Side-chain chemistry at an antibody interface with Alba

A binder to this site on Alba, a DNA/RNA-binding protein from Methanoculleus marisnigri, faces a mixed chemical problem. Nonpolar patches on a helix and a strand lie beside charged side chains and exposed backbone, so covering the former risks stripping water from the latter without supplying new partners. The binder here is an antibody Fv. All structures are models, and the effects on binding are estimates that no experiment has tested.

Target sequence: MIKDNTVFVGNKPVMNYVLAVVTQFNNGAEEVAIKARGKAISRAVDTAEIALNRFLANVDKKEIFTSTEMIDTDTGKTNVSSIEIVLTHAK

Starting Fv: VH: EVQLVQSGAEVKKPGASVKVSCKASGYTFTSYVMHWVRQAPGQGLEWIGGIDPKDGKTVYRRKFQGRVTMTADTSTSTVYMELSSLRSEDTAVYYCARDIDWRGLDVWGQGTLVTVSS VL: DVQVTQSPSSLSASVGDRVTITCRSSQSDLLFILIGELSWYLHKPGKAPQLLIYEDDERASGVPDRFSGSGSGTDFTLTISSLQPEDFATYYCMQTFKTRYTFGQGTKVEIK

Predicted structure:
């Protein structure tokens, strides 16, 4: 995905991602996408919920998309779950 | 398994254009951004830009903006990079590489030598 | 664009040596510090580059555990704990930020 206001969630502390989401809205973003795969999905959901409940008073639309992606591993190909959470600023 | 196979070497004159192809197999083509990276003789690796095959959106390094065009053909799982107004300093090996969500470039093509000479 | 500087530009080492290579980014942007990521690559002449480390410190599939990444923010290190004959190569860091990549200038590791 090539989208300027996307936070790709990995293995950093969850607050890094939360603050990145909040910072993008504070810089004037109308929407921010949060993406993750596999084990990072839980952290992506936490990122969205903490941002909405603790930091973002005027973001009131949350859309969640899931999909399956195939990846190569040491043991061959496997499917991995993917999530995209789109938070949209209320006008 | 996952493979990126690039088109063959090219020899071009200054001022011409070159179009390099990268055919992907073994994975869901539209789920991954494809990048182009080059290495000129005696130089380091240089990121050129990327394309999302899902919607055709591109991002280019500023140095190449206006001279590079990337396209994707989802029916053939192939990405193309076209570089115009070629100069001798564009002589390089050009690589395509698959990205996993901006984590890094995990699968690389074999490289395509582009030589620009008078 | 982010400026990314590797150190050293080259080094000579023997099999069995511990080798460290550093990568420093010039960016002070808050988003960069929060979510910027670094990856490391090995490149031999005539071959495609190979991903070694991504997400700062995660080893890519099939990469031996003598390779490790460390660091955060703007300063990162690749360590090879015991250099092997196949490890003589040029190493690159690559910084990711805001849908762009920037390579360091490379570090050539040569046999002493």

Antibody residues carry the prefix H: or L: for the heavy or light chain and are numbered sequentially along each; unprefixed residues belong to Alba. Initially, the heavy chain covers Met1, Ile2 and Phe8, with H:Asp101 forming a salt bridge to Arg37. The light chain lays CDR-L1 along the helix from Asn16 to Gln24 and pairs L:Asp56 with Lys12. Each mutant is made from, and compared with, the parent sequence, meaning the best design so far.

1. With H:Tyr27Phe, H:Asp52Trp, H:Lys57Asn and L:Gly36Tyr, predicted affinity falls sharply. The tryptophan lies against Met1 and Ile2, but H:Asn57 loses the lysine's hydrogen bond to the Ile2 backbone, and L:Tyr36 loses the glycine's backbone bond to Lys12. Either ring at H:27 only grazes Met70. The added bulk may disrupt polar pairing, although no single swap can be blamed. The parent sequence stands.

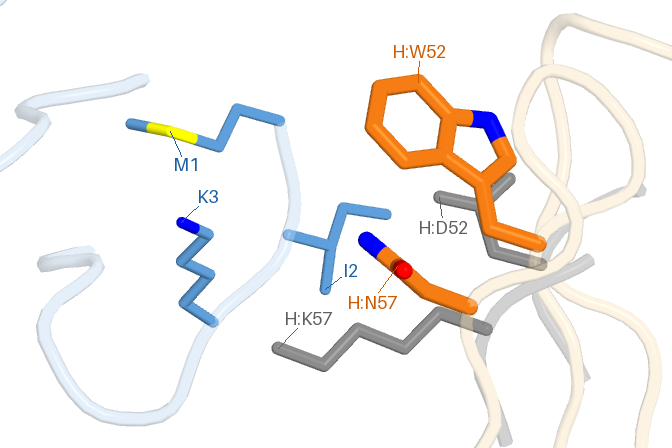
H:Asp52Trp and H:Lys57Asn beside Met1, Ile2 and Lys3, with old side chains in gray, new ones in orange and target residues in blue. Each close-up shows one of several predicted models, with close polar atoms joined by dashes; the text counts only contacts that most of the models share.

2. H:Val33Asp, L:Ile35Leu and L:Thr99Ser leave predicted binding about the same and are not kept. H:Asp33 trades the valine's contact with Ile2 for a hydrogen bond to the Met1 backbone, perhaps an even exchange. L:Leu35 covers Tyr17 and Ala20 as isoleucine does, and L:99 remains peripheral.

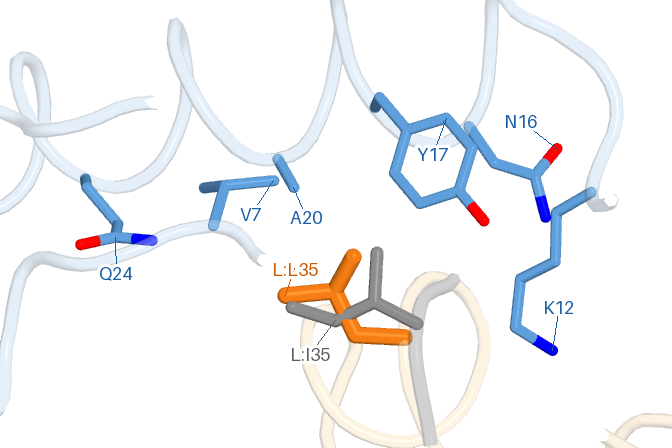
L:Ile35Leu among Val7, Tyr17, Ala20 and neighboring target residues.

3. The combination of L:Leu34Glu, L:Gly36Asn, L:Asp56Leu and L:Thr99Trp is predicted to diminish binding greatly and is discarded. The complex cannot be modeled reliably, so the new contacts are unknown. In the parent sequence, L:Leu34 rests on Asn16 and Leu19, and L:Asp56 pairs with Lys12. Placing a charge by a nonpolar patch while removing one beside a lysine is plausibly costly.

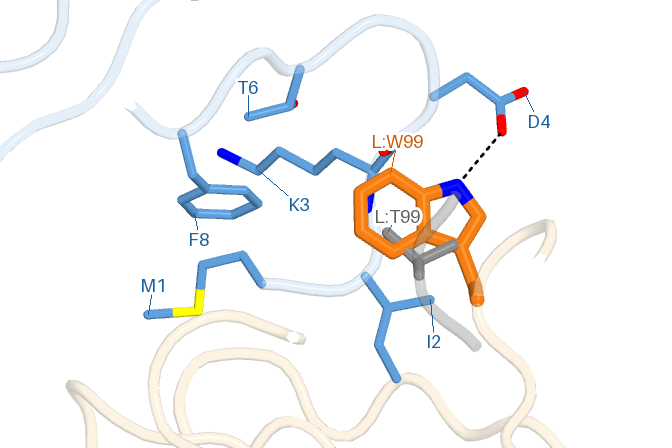
L:Thr99Trp with Alba's N-terminal residues, including Ile2, Lys3 and Asp4.

4. Predicted binding is slightly weaker with H:Lys57Glu, L:Glu58Thr and L:Thr99Ser, so the parent sequence stays. H:Glu57 keeps the hydrogen bond to the Ile2 backbone but not the lysine's packing, L:Thr58 still bonds to Asn11, and L:Ser99 gains a bond to the Lys3 backbone. Contacts around Met1 also rearrange, leaving no clear cause for the small decline.

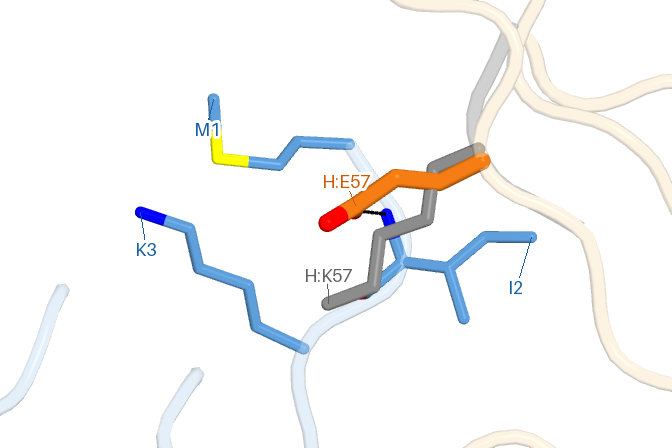
H:Lys57Glu near Met1, Ile2 and Lys3.

5. H:Tyr32Val and H:Asp101Trp make predicted affinity fall and are dropped. Valine gives up the tyrosine's contact with Arg37 and its hydrogen bond to the Met70 backbone. The tryptophan spreads over Lys35, Ala36, Arg37, Glu69 and Ser82 but cannot form the aspartate's salt bridge, and the antibody shifts on the target. Broader contact apparently fails to replace the specific interactions around Arg37.

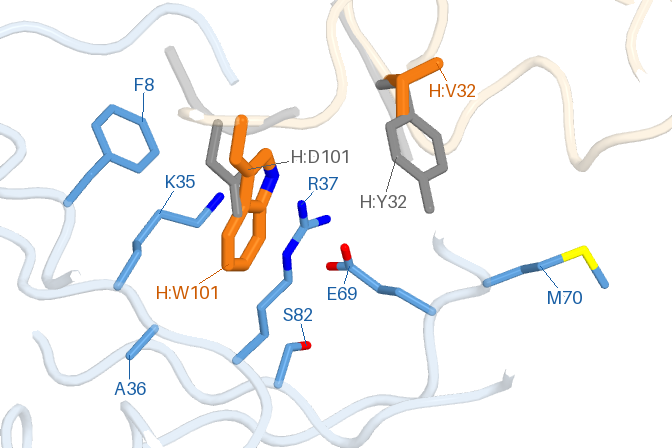
H:Asp101Trp and H:Tyr32Val with target residues including Phe8, Arg37, Glu69 and Met70.

6. For H:Asp101Asn, H:Trp102Arg, L:Leu31Ile and L:Glu37Gly, predicted binding is weaker, and the parent sequence is retained. H:Asn101 reduces the Arg37 salt bridge to a hydrogen bond. H:Arg102 adds bonds to the backbone of Lys3 and Thr6, but its neighbor H:Arg103 lets go of Phe8 and Val9. L:Ile31 preserves the helix contacts, while L:Gly37 loses only faint ones. Like mutant 5, this suggests that the charge at H:101 matters, without isolating it.

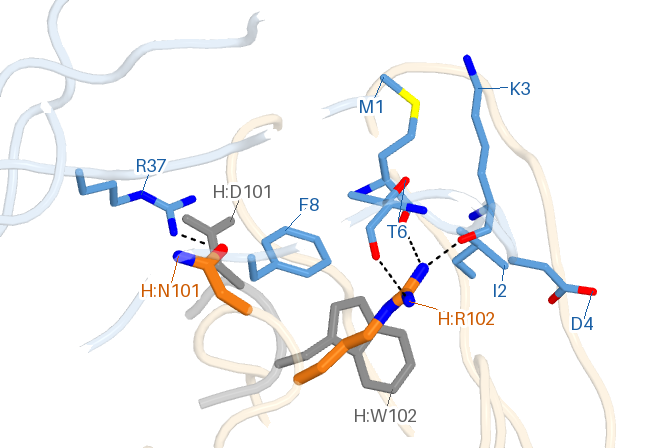
H:Trp102Arg and H:Asp101Asn with target residues including Met1, Lys3, Thr6, Phe8 and Arg37.

7. With L:Ile33Leu, L:Ile35Leu, L:Glu37Asn and L:Lys98Arg, predicted affinity rises, and this mutant becomes the parent sequence. L:Asn37 hydrogen-bonds to Lys12, which the glutamate merely brushes; the shorter amide may be better placed despite lacking a complementary charge. L:Leu35 extends its contacts to Val7, while L:Leu33 and L:Arg98 just reach Asn16 and Asp4, respectively. The gain comes even though H:Arg103 releases Phe8.

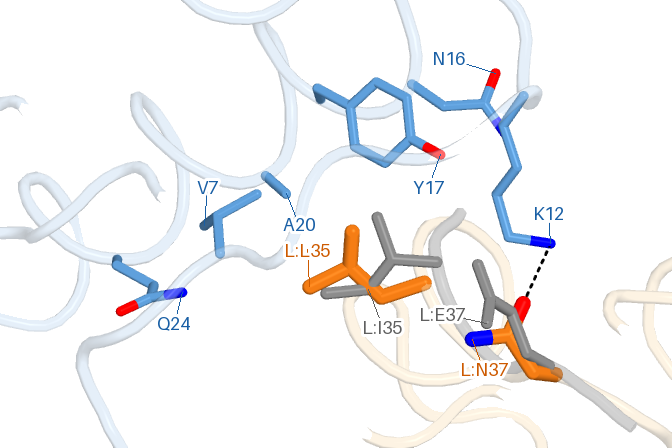
L:Ile35Leu and L:Glu37Asn with target residues including Val7, Lys12, Tyr17 and Ala20.

8. H:Trp102Gly, L:Asp29Ser and L:Gly36Ser hardly alter predicted affinity and are not adopted. Glycine abandons the tryptophan's contacts with Met1 and Phe8, so these are either dispensable or offset, perhaps by a new salt bridge from L:Arg98 to Asp4. The small L:Ser36 retains the backbone bond to Lys12 that tyrosine loses in mutant 1, and L:29 stays out of contact.

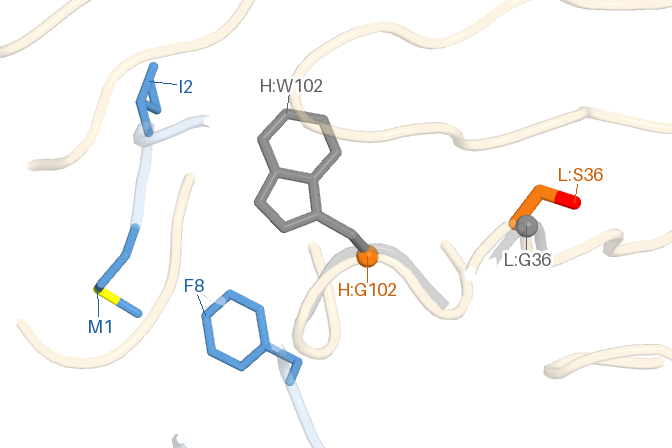
H:Trp102Gly and L:Gly36Ser, shown with Met1, Ile2 and Phe8.

9. Predicted binding is essentially unchanged by H:Val33Asp and H:Lys57Glu, and neither is carried forward. H:Asp33 again bonds to the Met1 backbone, while both swaps loosen the hold on Ile2. Acidic groups should suit the amino terminus and nearby Lys3, but the lost contact may cancel that benefit.

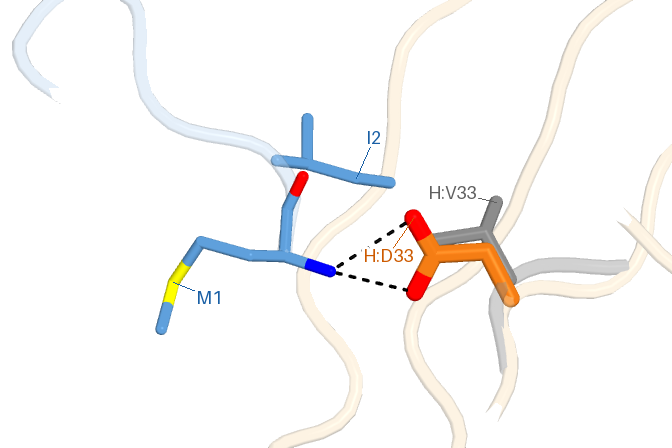
H:Val33Asp beside Met1 and Ile2.

10. L:Asn37Gly with L:Glu58Phe is predicted to diminish binding, so the parent sequence holds. Glycine has no side chain to bond with Lys12, and phenylalanine touches Asn11 without the glutamate's hydrogen bond. Both swaps thus take polar partners from the same target loop, and their costs cannot be separated here.

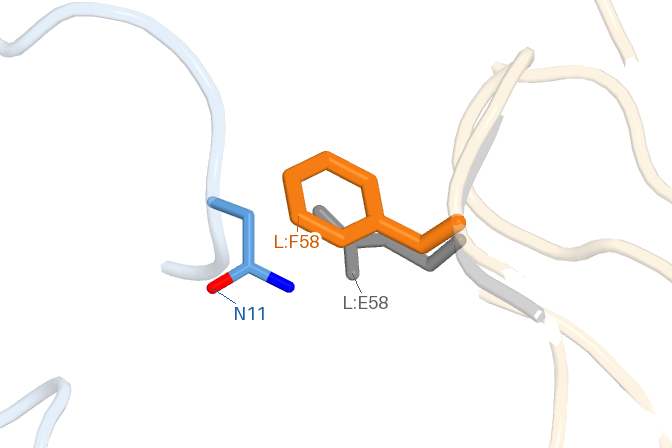
L:Glu58Phe next to Asn11.

11. The reversions L:Leu33Ile, L:Leu35Ile and L:Arg98Lys leave predicted affinity about level and are not kept. The contact of L:35 with Val7 disappears, as does the glancing one between L:33 and Asn16. Because this mutant differs from the starting Fv only by L:Glu37Asn, that swap appears to supply most of the gain in mutant 7, probably through its bond to Lys12.

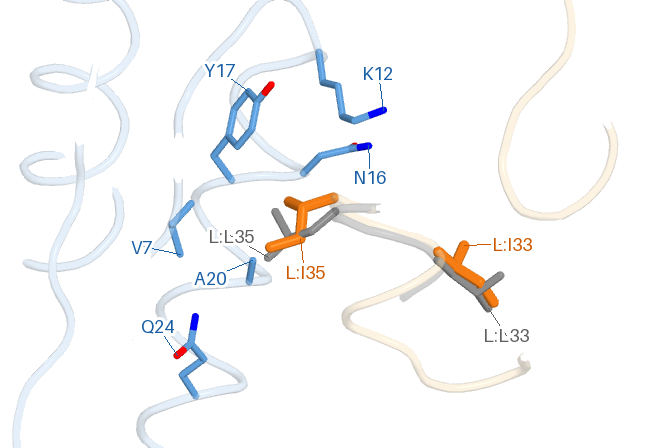
L:Leu35Ile and L:Leu33Ile with target residues including Val7, Asn16, Tyr17 and Ala20.

12. H:Trp102Gly, L:Glu58Leu and L:Arg98Gln produce no appreciable change in predicted binding, and the parent sequence remains. Losing the tryptophan's contacts is again tolerated, and L:Gln98 skims Asp4 much as arginine does. L:Leu58 touches Asn11 without a hydrogen bond, which suggests that mutant 10 suffers more from losing L:Asn37, or from the phenyl ring's bulk, than from losing that bond.

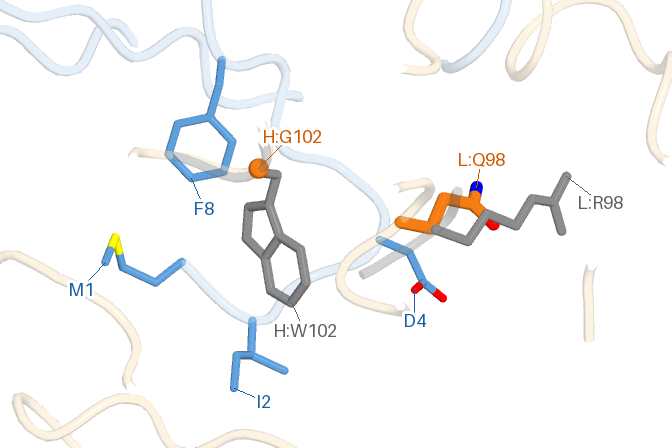
H:Trp102Gly and L:Arg98Gln with Met1, Ile2, Asp4 and Phe8.

13. H:Lys57Glu and H:Arg103Met are predicted to boost binding slightly, and both enter the parent sequence. Where arginine contacts only Gly10, methionine also lies against Phe8, a reasonable match between a flexible nonpolar chain and an aromatic ring. H:Glu57 loses the bond to Ile2, while L:Arg98 gains a salt bridge to Asp4. Since mutants 4 and 9 contain H:Lys57Glu without benefit, methionine is the likelier contributor, though it is not tested alone.

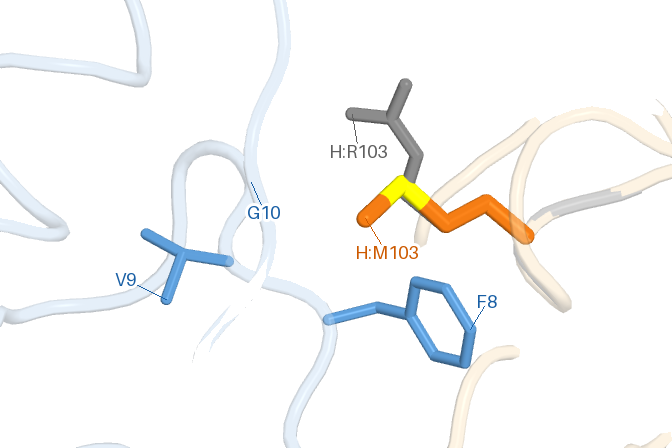
H:Arg103Met beside Phe8, Val9 and Gly10.

14. Predicted affinity falls slightly with H:Met103Arg, L:Leu33Ile, L:Glu58Phe and L:Arg98Lys, which are set aside. H:Arg103 forfeits the Phe8 contact, L:Phe58 the hydrogen bond to Asn11, and L:Lys98 the salt bridge to Asp4, while L:Ile33 withdraws from Asn16. This fits a modest preference for methionine at H:103, but the other losses could also account for it.

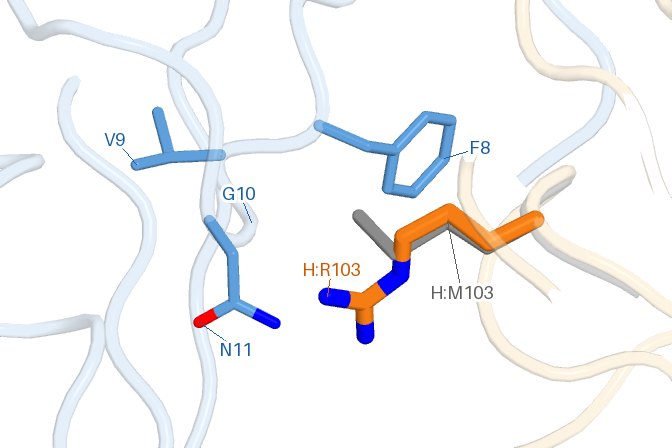
H:Met103Arg with Phe8, Val9, Gly10 and Asn11.

15. With H:Val33Asp, L:Thr99Ser and L:Tyr101Gln, predicted binding is stronger, and all three swaps are kept. H:Asp33 exchanges contact with Ile2 for a bond to the Met1 backbone, L:Ser99 stays against Ile2, and H:Trp102 gains contact with Ile2 and Thr6. The contacts do not fully explain the gain: the first two swaps occur in the neutral mutant 2, and neither residue at L:101 steadily touches Alba. An indirect effect of L:Gln101, or of the changed background, is possible.

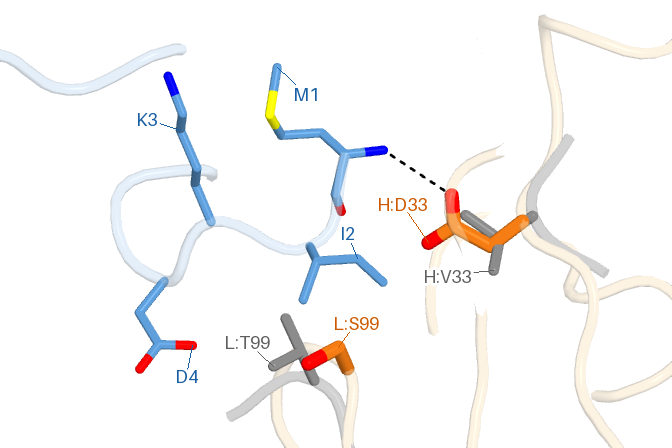
L:Thr99Ser and H:Val33Asp with Met1, Ile2, Lys3 and Asp4.

Mutant 15 is the best design overall, with a confidently modeled interface and much stronger predicted binding than the starting Fv. It carries H:Val33Asp, H:Lys57Glu, H:Arg103Met, L:Ile33Leu, L:Ile35Leu, L:Glu37Asn, L:Lys98Arg, L:Thr99Ser and L:Tyr101Gln.

Final Fv: VH: EVQLVQSGAEVKKPGASVKVSCKASGYTFTSYDMHWVRQAPGQGLEWIGGIDPKDGETVYRRKFQGRVTMTADTSTSTVYMELSSLRSEDTAVYYCARDIDWMGLDVWGQGTLVTVSS VL: DVQVTQSPSSLSASVGDRVTITCRSSQSDLLFLLLGNLSWYLHKPGKAPQLLIYEDDERASGVPDRFSGSGSGTDFTLTISSLQPEDFATYYCMQTFRSRQTFGQGTKVEIK

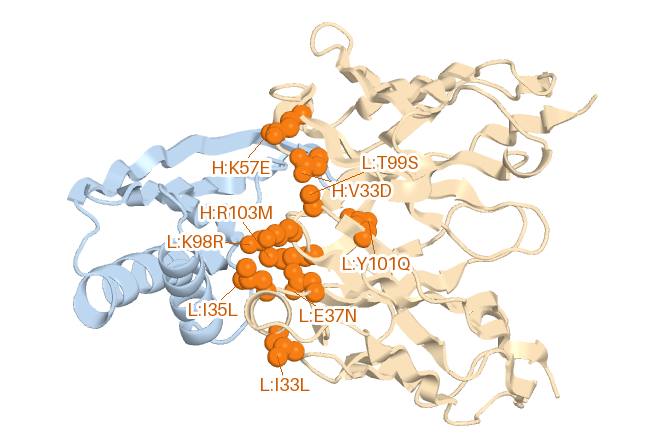
The final complex, with Alba in pale blue, the antibody in pale orange and side chains that differ from the start as orange spheres.

The predictions favor well-placed polar partners for Alba's basic residues. Lys12 is served by asparagine at L:37, the best-supported swap, together with aspartate at L:56 and a small residue at L:36. Arg37 is served by aspartate at H:101 and tyrosine at H:32. Aliphatic side chains at L:31, L:34 and L:35 cover the helix, and methionine at H:103 appears to suit Phe8. Near the amino terminus, the best design offers aspartates at H:33 and H:52 to the Met1 backbone and arginine at L:98 to Asp4, whereas H:Trp102 is replaceable by glycine in an earlier parent sequence despite its contacts. The changes to avoid, all inferred from combined swaps, are large aromatics at L:36, L:58 or H:52, a charge at L:34, glycine at L:37, and loss of the acids facing Lys12 and Arg37.